# Tuning a minibinder against a PucR helix-turn-helix protein

The starting design is a 68-residue minibinder that lays its first and third helices against a PucR C-terminal helix-turn-helix domain-containing protein from Bacillaceae. All structures and binding effects here are computed predictions, not experimental findings.

Target: MMLSKLQQKYPESKLYKVPPSELIPDHLLLANETNEEFLSIPKQNLSNGEMELLLTLFSEAVPSGNIQNKTEESKNWHEYLYEGDSLKFRVSPKDMYRIIQFSIEEKVETDLLTEALRSIFAEQAVIVFNSPASGAIVEKKTEWTLPEEELLSAAAVIEGDFYVSPRFFIGRFYSIDDSFLSFFEEERNLFSFAEKNISKGRVFTFPSTFPPFALHHVPKQTKTRMFADIKGVFAEDEELKKTIETYLENQSNTSQTAKALFMHRNSVQYRIDKFIEKIGIDIKTFQGALTVYLACLETEEDNNNMGD

Starting binder: MRLAFLITLAVVEKLKGGLRERFLAELMRIAAEYARKYAEARSPEEKARVVREFRQRMYELRPKIRKA

Structure prediction before any mutation:
């Protein structure tokens, strides 16, 4: 249920896309079921019955706490990205921007986090906090923009040096136009999904998150029934499972798979052919490979969710 | 300055052979230059400026390493 529709009944309320830093005095702060929208409503505008109903339908939320956006630029970006306000300074319509979202589950001093982020990103990038340990980095596209591999390396260095494991979502580049916030909202959904459902990994992108995201939205009964034979074969034969996973990861290339597994190519080919015969899905084809890859993703996510 | 150096070092270490040696030497040269500037700085403001300049040099160097 969207809190934005509820705001229409309470025009003195304010809608947020992240928890606000402070609770407005004498306001009730509500979150929707997904914690993607927050609505602050003056309590004076609520009867006791309305308040009880809203607290039954929605969660009462707490403010995010201290916000570390100290520059005018970072405050303006926060207002634009998260608070429903217009951008207060001009950008060229030819310029492309991306948002790199970040979060850290561990407790860390905000000054240390800021130092770490400043060591990764150029001074021109704008660091926007939406809580003491999460936020966004706004980057204008240049020939020097940070690639995924470098961010992954930087995350490893931060983990080793500060004993924290930051997670990032590298957004795609868009123009600042009427669609920019809509694209950002979808990227926030993908990052939120990845944080909740992908326990391994520190740097996420649209291509790395969208396959498991799409799979998550397939009905559970469909996945259970249609993947049952594949999961059964993998449960009975871990060596075959490893061979198939490696084959799919190597673009259905038998020779590369053999190198990765330290096996003769003919042995890999035999295992691939036996799997195809037993399951009836030709993983040498793109569609067959994609289908079995999704079954592997579902198995991996079940293990992570059920793991200790 | 330390974290920016370590991040750049990690990028250099993905190179092999003569390219790795060349970029490692350049990284070490820049680091020595900025360590000296930091030691010579007379005020907290000057030290902060040196740190910002070193970070910018690292930001500019990393793409060159990737393109090599």
């Amino acid at each position: 249920m969207m809190l934005s529709k509820l705001q229409q009944k309470y025009p003195e309320s304010k809608l947020y896309k992240v928890p606000p830093s402070e609770l407005i005095p004498d306001h009730l702060l509500l979150a929707n079921e997904t914690n993607e929208e927050f609505l602050s409503i003056p309590k004076q505008n609520l009867s006791n019955g309305e308040m009880e109903l809203l607290l039954t339908l929605f969660s009462e939320a707490v403010p995010s706490g201290n916000i570390q956006n100290k520059t005018e630029e970072s405050k303006n970006w926060h207002e634009y990205l998260y608070e429903g306000d217009s951008l207060k300074f001009r950008v060229s319509p030819k310029d492309m921007y991306r948002i790199i979202q970040f979060s850290i589950e561990e407790k860390v001093e905000t000054d240390l986090l800021t130092e770490a982020l400043r060591s990764i990103f150029a001074e021109q990038a704008v660091i926007v906090f939406n809580s003491p340990a999460s936020g966004a980095i706004v980057e204008k596209k240049t020939e020097w923009t940070l690639p995924e591999e470098e961010l992954l390396s930087a995350a490893a260095v931060i983990e080793g040096d500060f004993y924290v494991s930051p997670r990032f979502f590298i957004g795609r580049f868009y123009s600042i136009d009427d669609s920019f916030l809509s694209f950002f909202e979808e990227e926030r959904n993908l990052f939120s999904f990845a944080e909740k459902n992908i326990s391994k990994g520190r740097v996420f992108t649209f291509p790395s998150t969208f396959p498991p995201f799409a799979l998550h939205h397939v009905p559970k009964q469909t996945k259970t029934r249609m993947f049952a034979d594949i999961k059964g074969v993998f449960a009975e034969d871990e060596e075959l499972k490893k061979t198939i996973e490696t084959y799919l990861e190597n673009q259905s290339n038998t020779s590369q798979t053999a190198k990765a597994l330290f096996m003769h190519r003919n042995s890999v080919q035999y295992r691939i052919d036996k799997f195809i015969e037993k399951i009836g899905i030709d993983i040498k084809t793109f569609q067959g490979a994609l289908t079995v890859y999704l079954a592997c993703l579902e198995t991996e996510e079940d293990n992570n969710n059920m793991g200790d | 300055m330390r974290l920016a150096f370590l991040i750049t070092l990690a990028v250099v270490e993905k190179l092999k052979g003569g390219l790795r040696e060349r970029f490692l030497a350049e990284l070490m040269r820049i680091a020595a230059e900025y360590a000296r500037k930091y030691a010579e700085a007379r005020s907290p403001e000057e030290k902060a400026r040196v740190v910002r300049e070193f970070r910018q040099r690292m930001y500019e160097l990393r793409p060159k390493i990737r393109k090599a």

On helix 1, binder L3 and I7 cover a largely nonpolar patch that includes target A116, I120, V157 and F162. On helix 3, binder Y59 meets target F121 and A122, while binder R62 and R66 form salt bridges with target E150. Each variant is made from the current lead, initially this design.

## 1. I7L

Does I7L make a better, worse or equivalent binder?

Prediction: A worse binder. Binder I7 nestles among target S119, I120, A154 and V157. Leucine is equally large but branches differently, so shape may matter here, though the variant cannot be placed reliably.

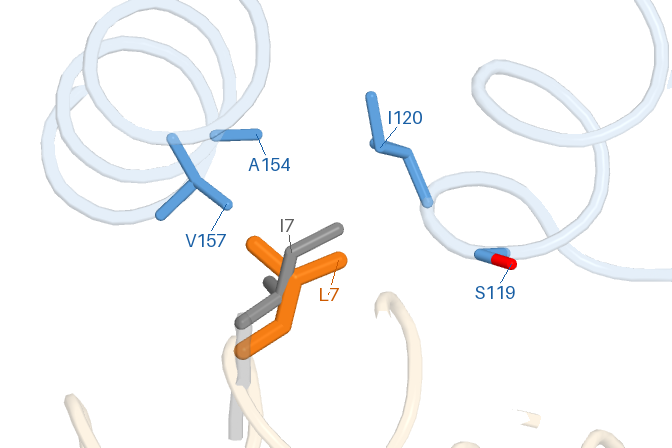
I7L beside target S119, I120, A154 and V157, with the old side chain gray, the new one orange and target residues blue. Here and below, any dashes link polar atoms that lie close in one sampled model; the text goes by what most predictions agree on, which may be fewer bonds.

## 2. L3E and A4H

What happens to affinity with L3E and A4H?

Prediction: Affinity falls. Binder L3 touches target A116, S119 and F162, and binder A4 also meets S119. The new pose is uncertain. Burying a charge could be costly, but so could enlarging the alanine.

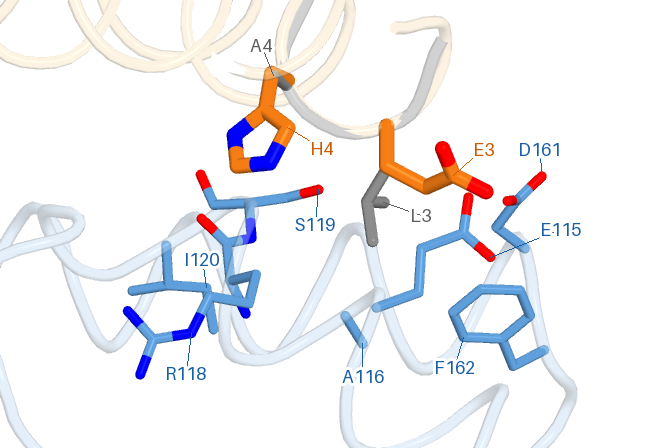
L3E and A4H, overlaid on the earlier pose, near target A116, S119 and F162.

## 3. I7G

Does I7G strengthen binding?

Prediction: No, binding gets weaker. No dependable pose emerges. Glycine removes the side chain lying against target I120, A154 and V157, and may also loosen the helix.

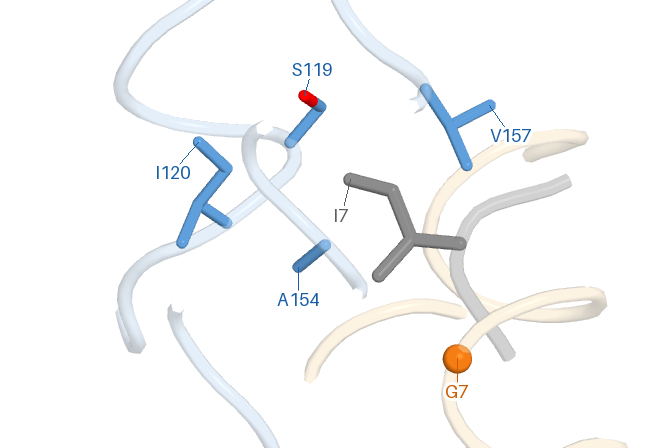
I7G with target S119, I120, A154 and V157.

## 4. P63F

Which word fits binding after P63F: stronger or weaker?

Prediction: Stronger, by a wide margin. Binder P63 touches target W144, whereas phenylalanine reaches E143 as well. Binder R55 gains contact with target S119, and binder R66 adds packing against target E150 and a hydrogen bond to the W144 backbone. Both the broad ring and the removal of a helix-straining proline may help. This variant becomes the current lead.

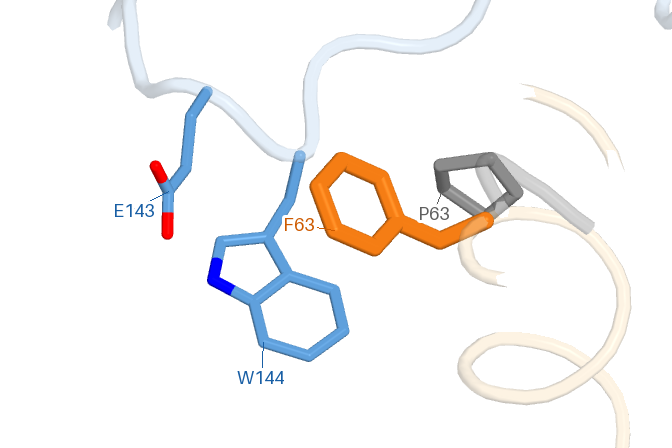
P63F beside target E143 and W144.

## 5. L3E and E60M

Does the variant with L3E and E60M bind more tightly than the current lead?

Prediction: No, binding is much weaker. In the lead, binder L3 meets target A116, D161 and F162, and binder E60 rests on target W144. The variant's placement is unresolved. Repulsion between the new glutamate and target D161 is plausible, although E60M may contribute.

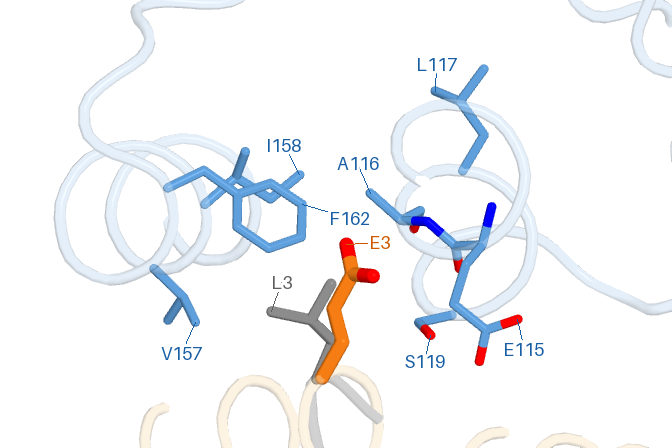
L3E, overlaid on the earlier pose, near target E115, A116 and F162.

## 6. Y59W and R66K

Is the binder better, worse or equivalent with Y59W and R66K?

Prediction: Far worse. Tryptophan keeps the tyrosine's contacts with target F121, A122 and W144 but loses its hydrogen bond to the W144 backbone. Lysine moves the arginine's backbone bond from target W144 to T145 and gives up the salt bridge with E150. Either disruption could account for the drop.

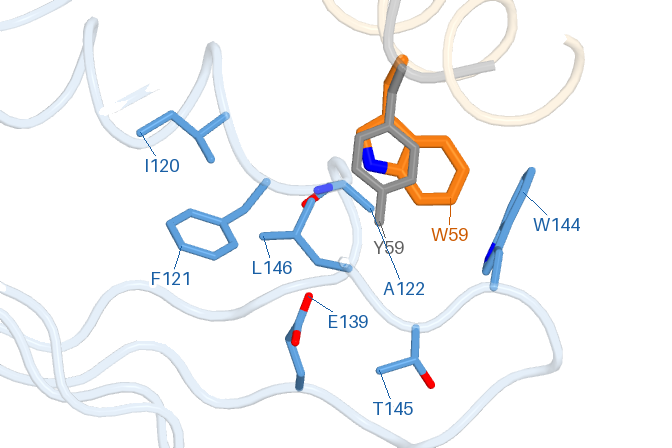
Y59W among target F121, A122 and W144.

## 7. L3I and A4M

How does affinity respond to L3I and A4M?

Prediction: It falls. Binder I3 keeps target F162 but loses A116 and D161, while binder M4 still meets target S119. Binder I7 and R55 part from target I120 and S119, respectively. The longer methionine may nudge the binder outward, but this pair alone cannot settle that.

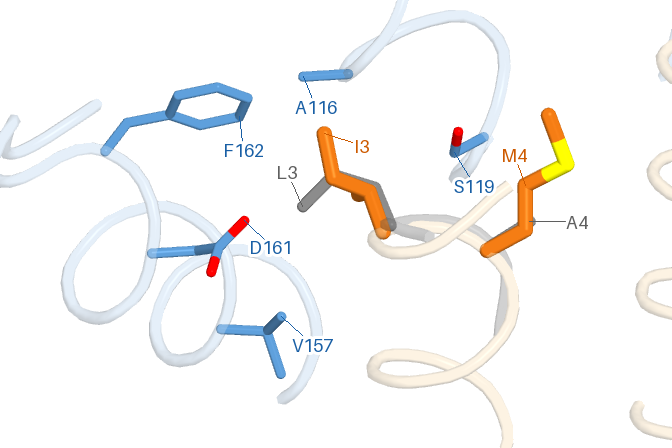
L3I and A4M near target A116, S119, D161 and F162.

## 8. L3K and R62E

Do L3K and R62E strengthen binding?

Prediction: No, binding weakens greatly. The variant has no trustworthy pose. Lysine brings charge to the leucine's spot by target A116 and F162. Glutamate replaces an arginine that bonds to the backbone of target S119 and I120 and pairs with E150, possibly turning attraction into repulsion.

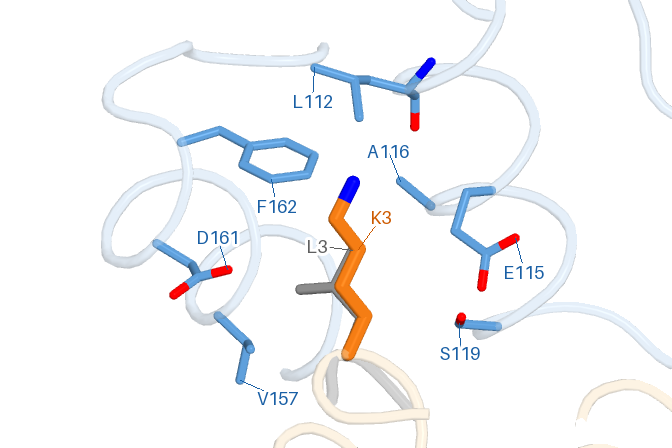
L3K, overlaid on the earlier pose, near target A116, D161 and F162.

## 9. R2N

Is binding stronger or weaker with R2N?

Prediction: Weaker. Binder R2 forms a salt bridge with target D161, whereas the shorter, neutral asparagine finds no lasting partner. That probably explains the decline, though binder R66 also loses its packing against target E150.

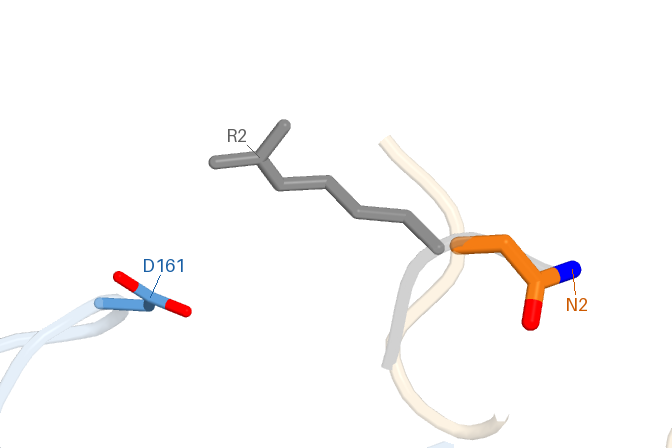
R2N beside target D161.

## 10. L3I and E60W

Do L3I and E60W give tighter binding than the current lead?

Prediction: Yes, binding is tighter. Binder I3 retains target A116 and F162 and trades D161 for S119. Binder W60 leans on target W144, as the glutamate does, while binder Y59 stops packing there. Either edit could be improving the fit, and both pass into the new lead.

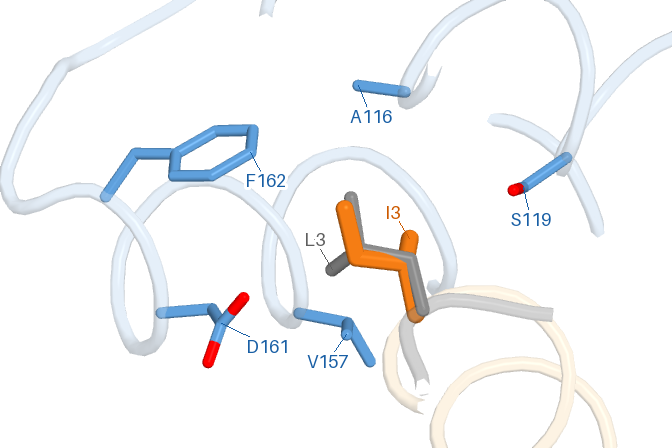
L3I among target A116, S119, D161 and F162.

## 11. W60E

Does the reversal W60E leave a better, worse or equivalent binder?

Prediction: About equivalent. Either side chain touches target W144. Binder Y59 regains its packing there, while binder R66 loses its bond to that residue's backbone. Since the tryptophan seems dispensable, L3I probably supplies the gain in variant 10, which points to A4M as the trouble in variant 7. The current lead keeps W60.

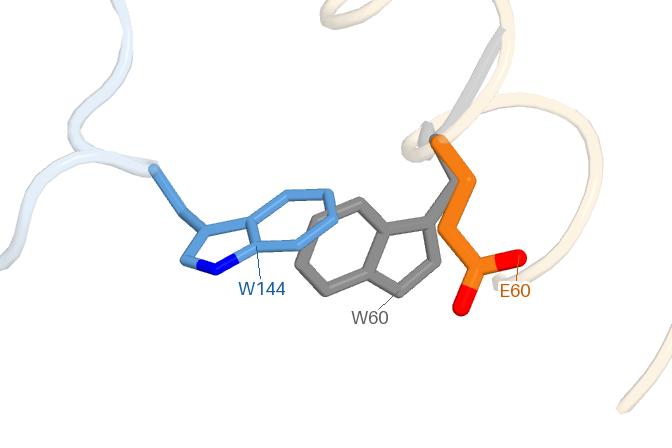
W60E against target W144.

## 12. L6R and Q56S

What happens to affinity when L6R and Q56S are introduced?

Prediction: Affinity rises. Binder L6 touches target V157, whereas arginine lies against F162 and forms a salt bridge with D161. Binder R2 gives up its own bridge to rest on target F162, and binder I7 gains target I158. Binder S56 only grazes target E123, the glutamine's packing partner. The rearrangement on helix 1 may explain the gain, but neither edit is tested alone. Both enter the current lead.

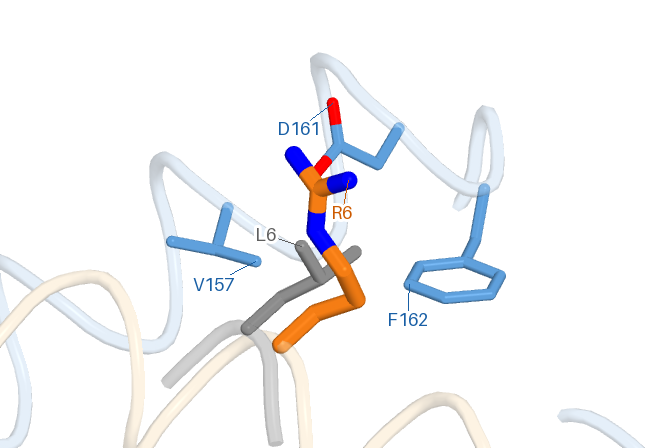
L6R with target V157, D161 and F162.

## 13. R52H

Does R52H strengthen the binder's hold?

Prediction: No, the hold weakens. Binder R52 lies against target E123 and forms a salt bridge with it. Histidine, shorter and mostly uncharged, scarcely reaches it, suggesting that the charge pair matters.

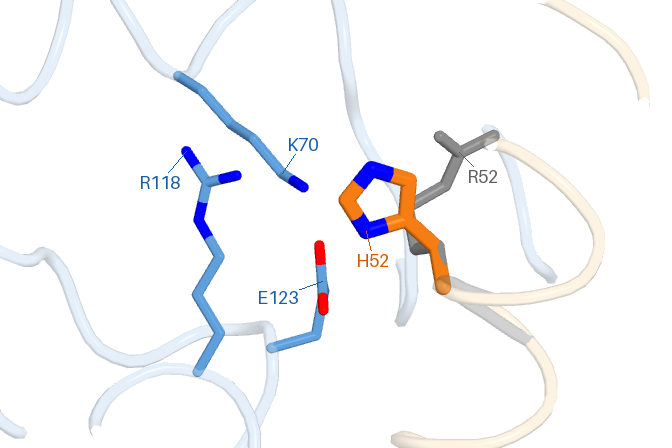
R52H near target K70, R118 and E123, with the old binder overlaid on the new pose.

## 14. M1R and R6W

Stronger or weaker: which describes binding with M1R and R6W?

Prediction: Weaker. Binder position 1 keeps its backbone hydrogen bond to target E115. Binder W6 still meets target F162 but cannot form the salt bridge with D161. Binder R2 also leaves target F162, and binder R52 loses its bridge to target E123. The missing charge pairs are a likely cause, though the edits remain unseparated.

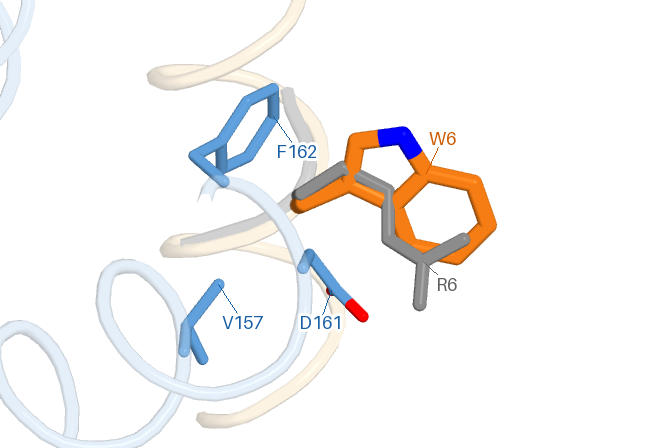
R6W beside target V157, D161 and F162.

## 15. S56K and R62Y

With S56K and R62Y, is binding tighter than in the current lead?

Prediction: No, it is far weaker. Binder S56 hardly engages target E123, while binder R62 donates hydrogen bonds to the backbone of target S119 and I120. Tyrosine probably cannot reproduce these, but the new pose is uncertain and S56K may share the blame.

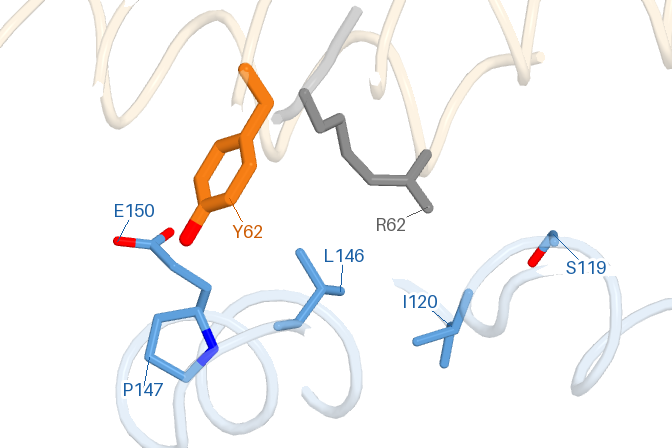
R62Y near target S119, I120 and E150.

## 16. F63L

How does the F63L binder compare: better, worse or equivalent?

Prediction: Worse. Leucine keeps the phenylalanine's contact with target W144 and swaps E143 for P147, while binder K67 gains contact with target W144. The contacts alone do not explain the result, though a flat aromatic ring may suit this spot better. The current lead retains F63.

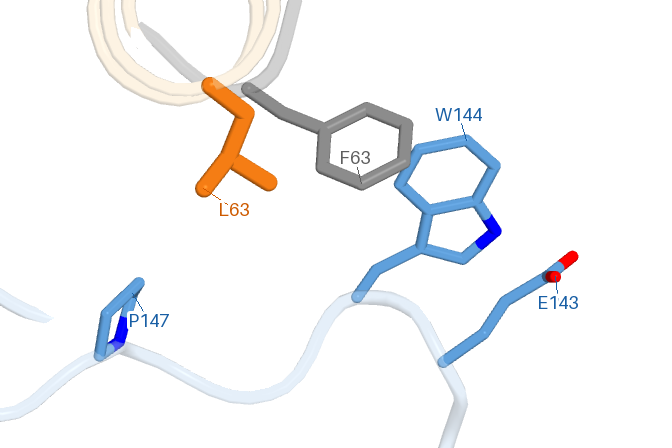
F63L with target E143, W144 and P147.

## What this target wants

The best design overall is variant 12, which carries L3I, L6R, Q56S, E60W and P63F. Its interface is modelled with confidence, and it is predicted to bind far better than the start.

Final binder: MRIAFRITLAVVEKLKGGLRERFLAELMRIAAEYARKYAEARSPEEKARVVREFRSRMYWLRFKIRKA

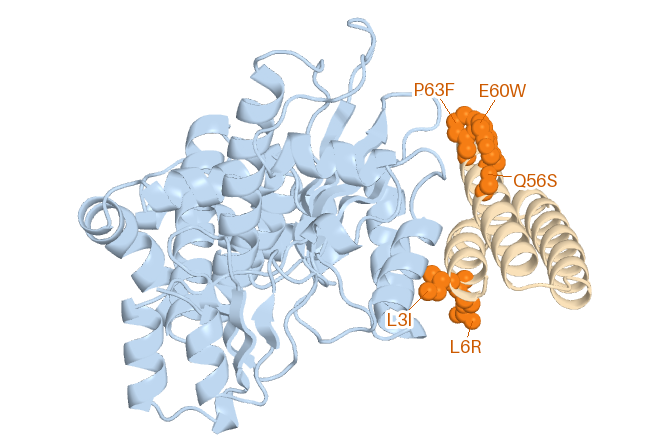
The final complex, with the target pale blue, the binder pale orange and side chains that differ from the start as orange spheres.

On binder helix 1, the predictions favor isoleucine at positions 3 and 7, against the nonpolar patch around target A116, I120, I158 and F162. They also favor keeping alanine at position 4 and having an arginine within reach of target D161, a role that passes from binder R2 to R6.

On helix 3, they favor phenylalanine at position 63 beside target W144, and R52 opposite target E123. Binder Y59, R62 and R66 bond to the target's backbone, with R66 also pairing with target E150. These look worth keeping, although each is changed only alongside another edit. Binder position 60 accepts glutamate or tryptophan.

The predictions argue against leucine or glycine at binder position 7, proline or leucine at 63, and replacing arginines that form salt bridges. On the less direct evidence of paired edits, they also discourage charge at position 3 and bulk at position 4.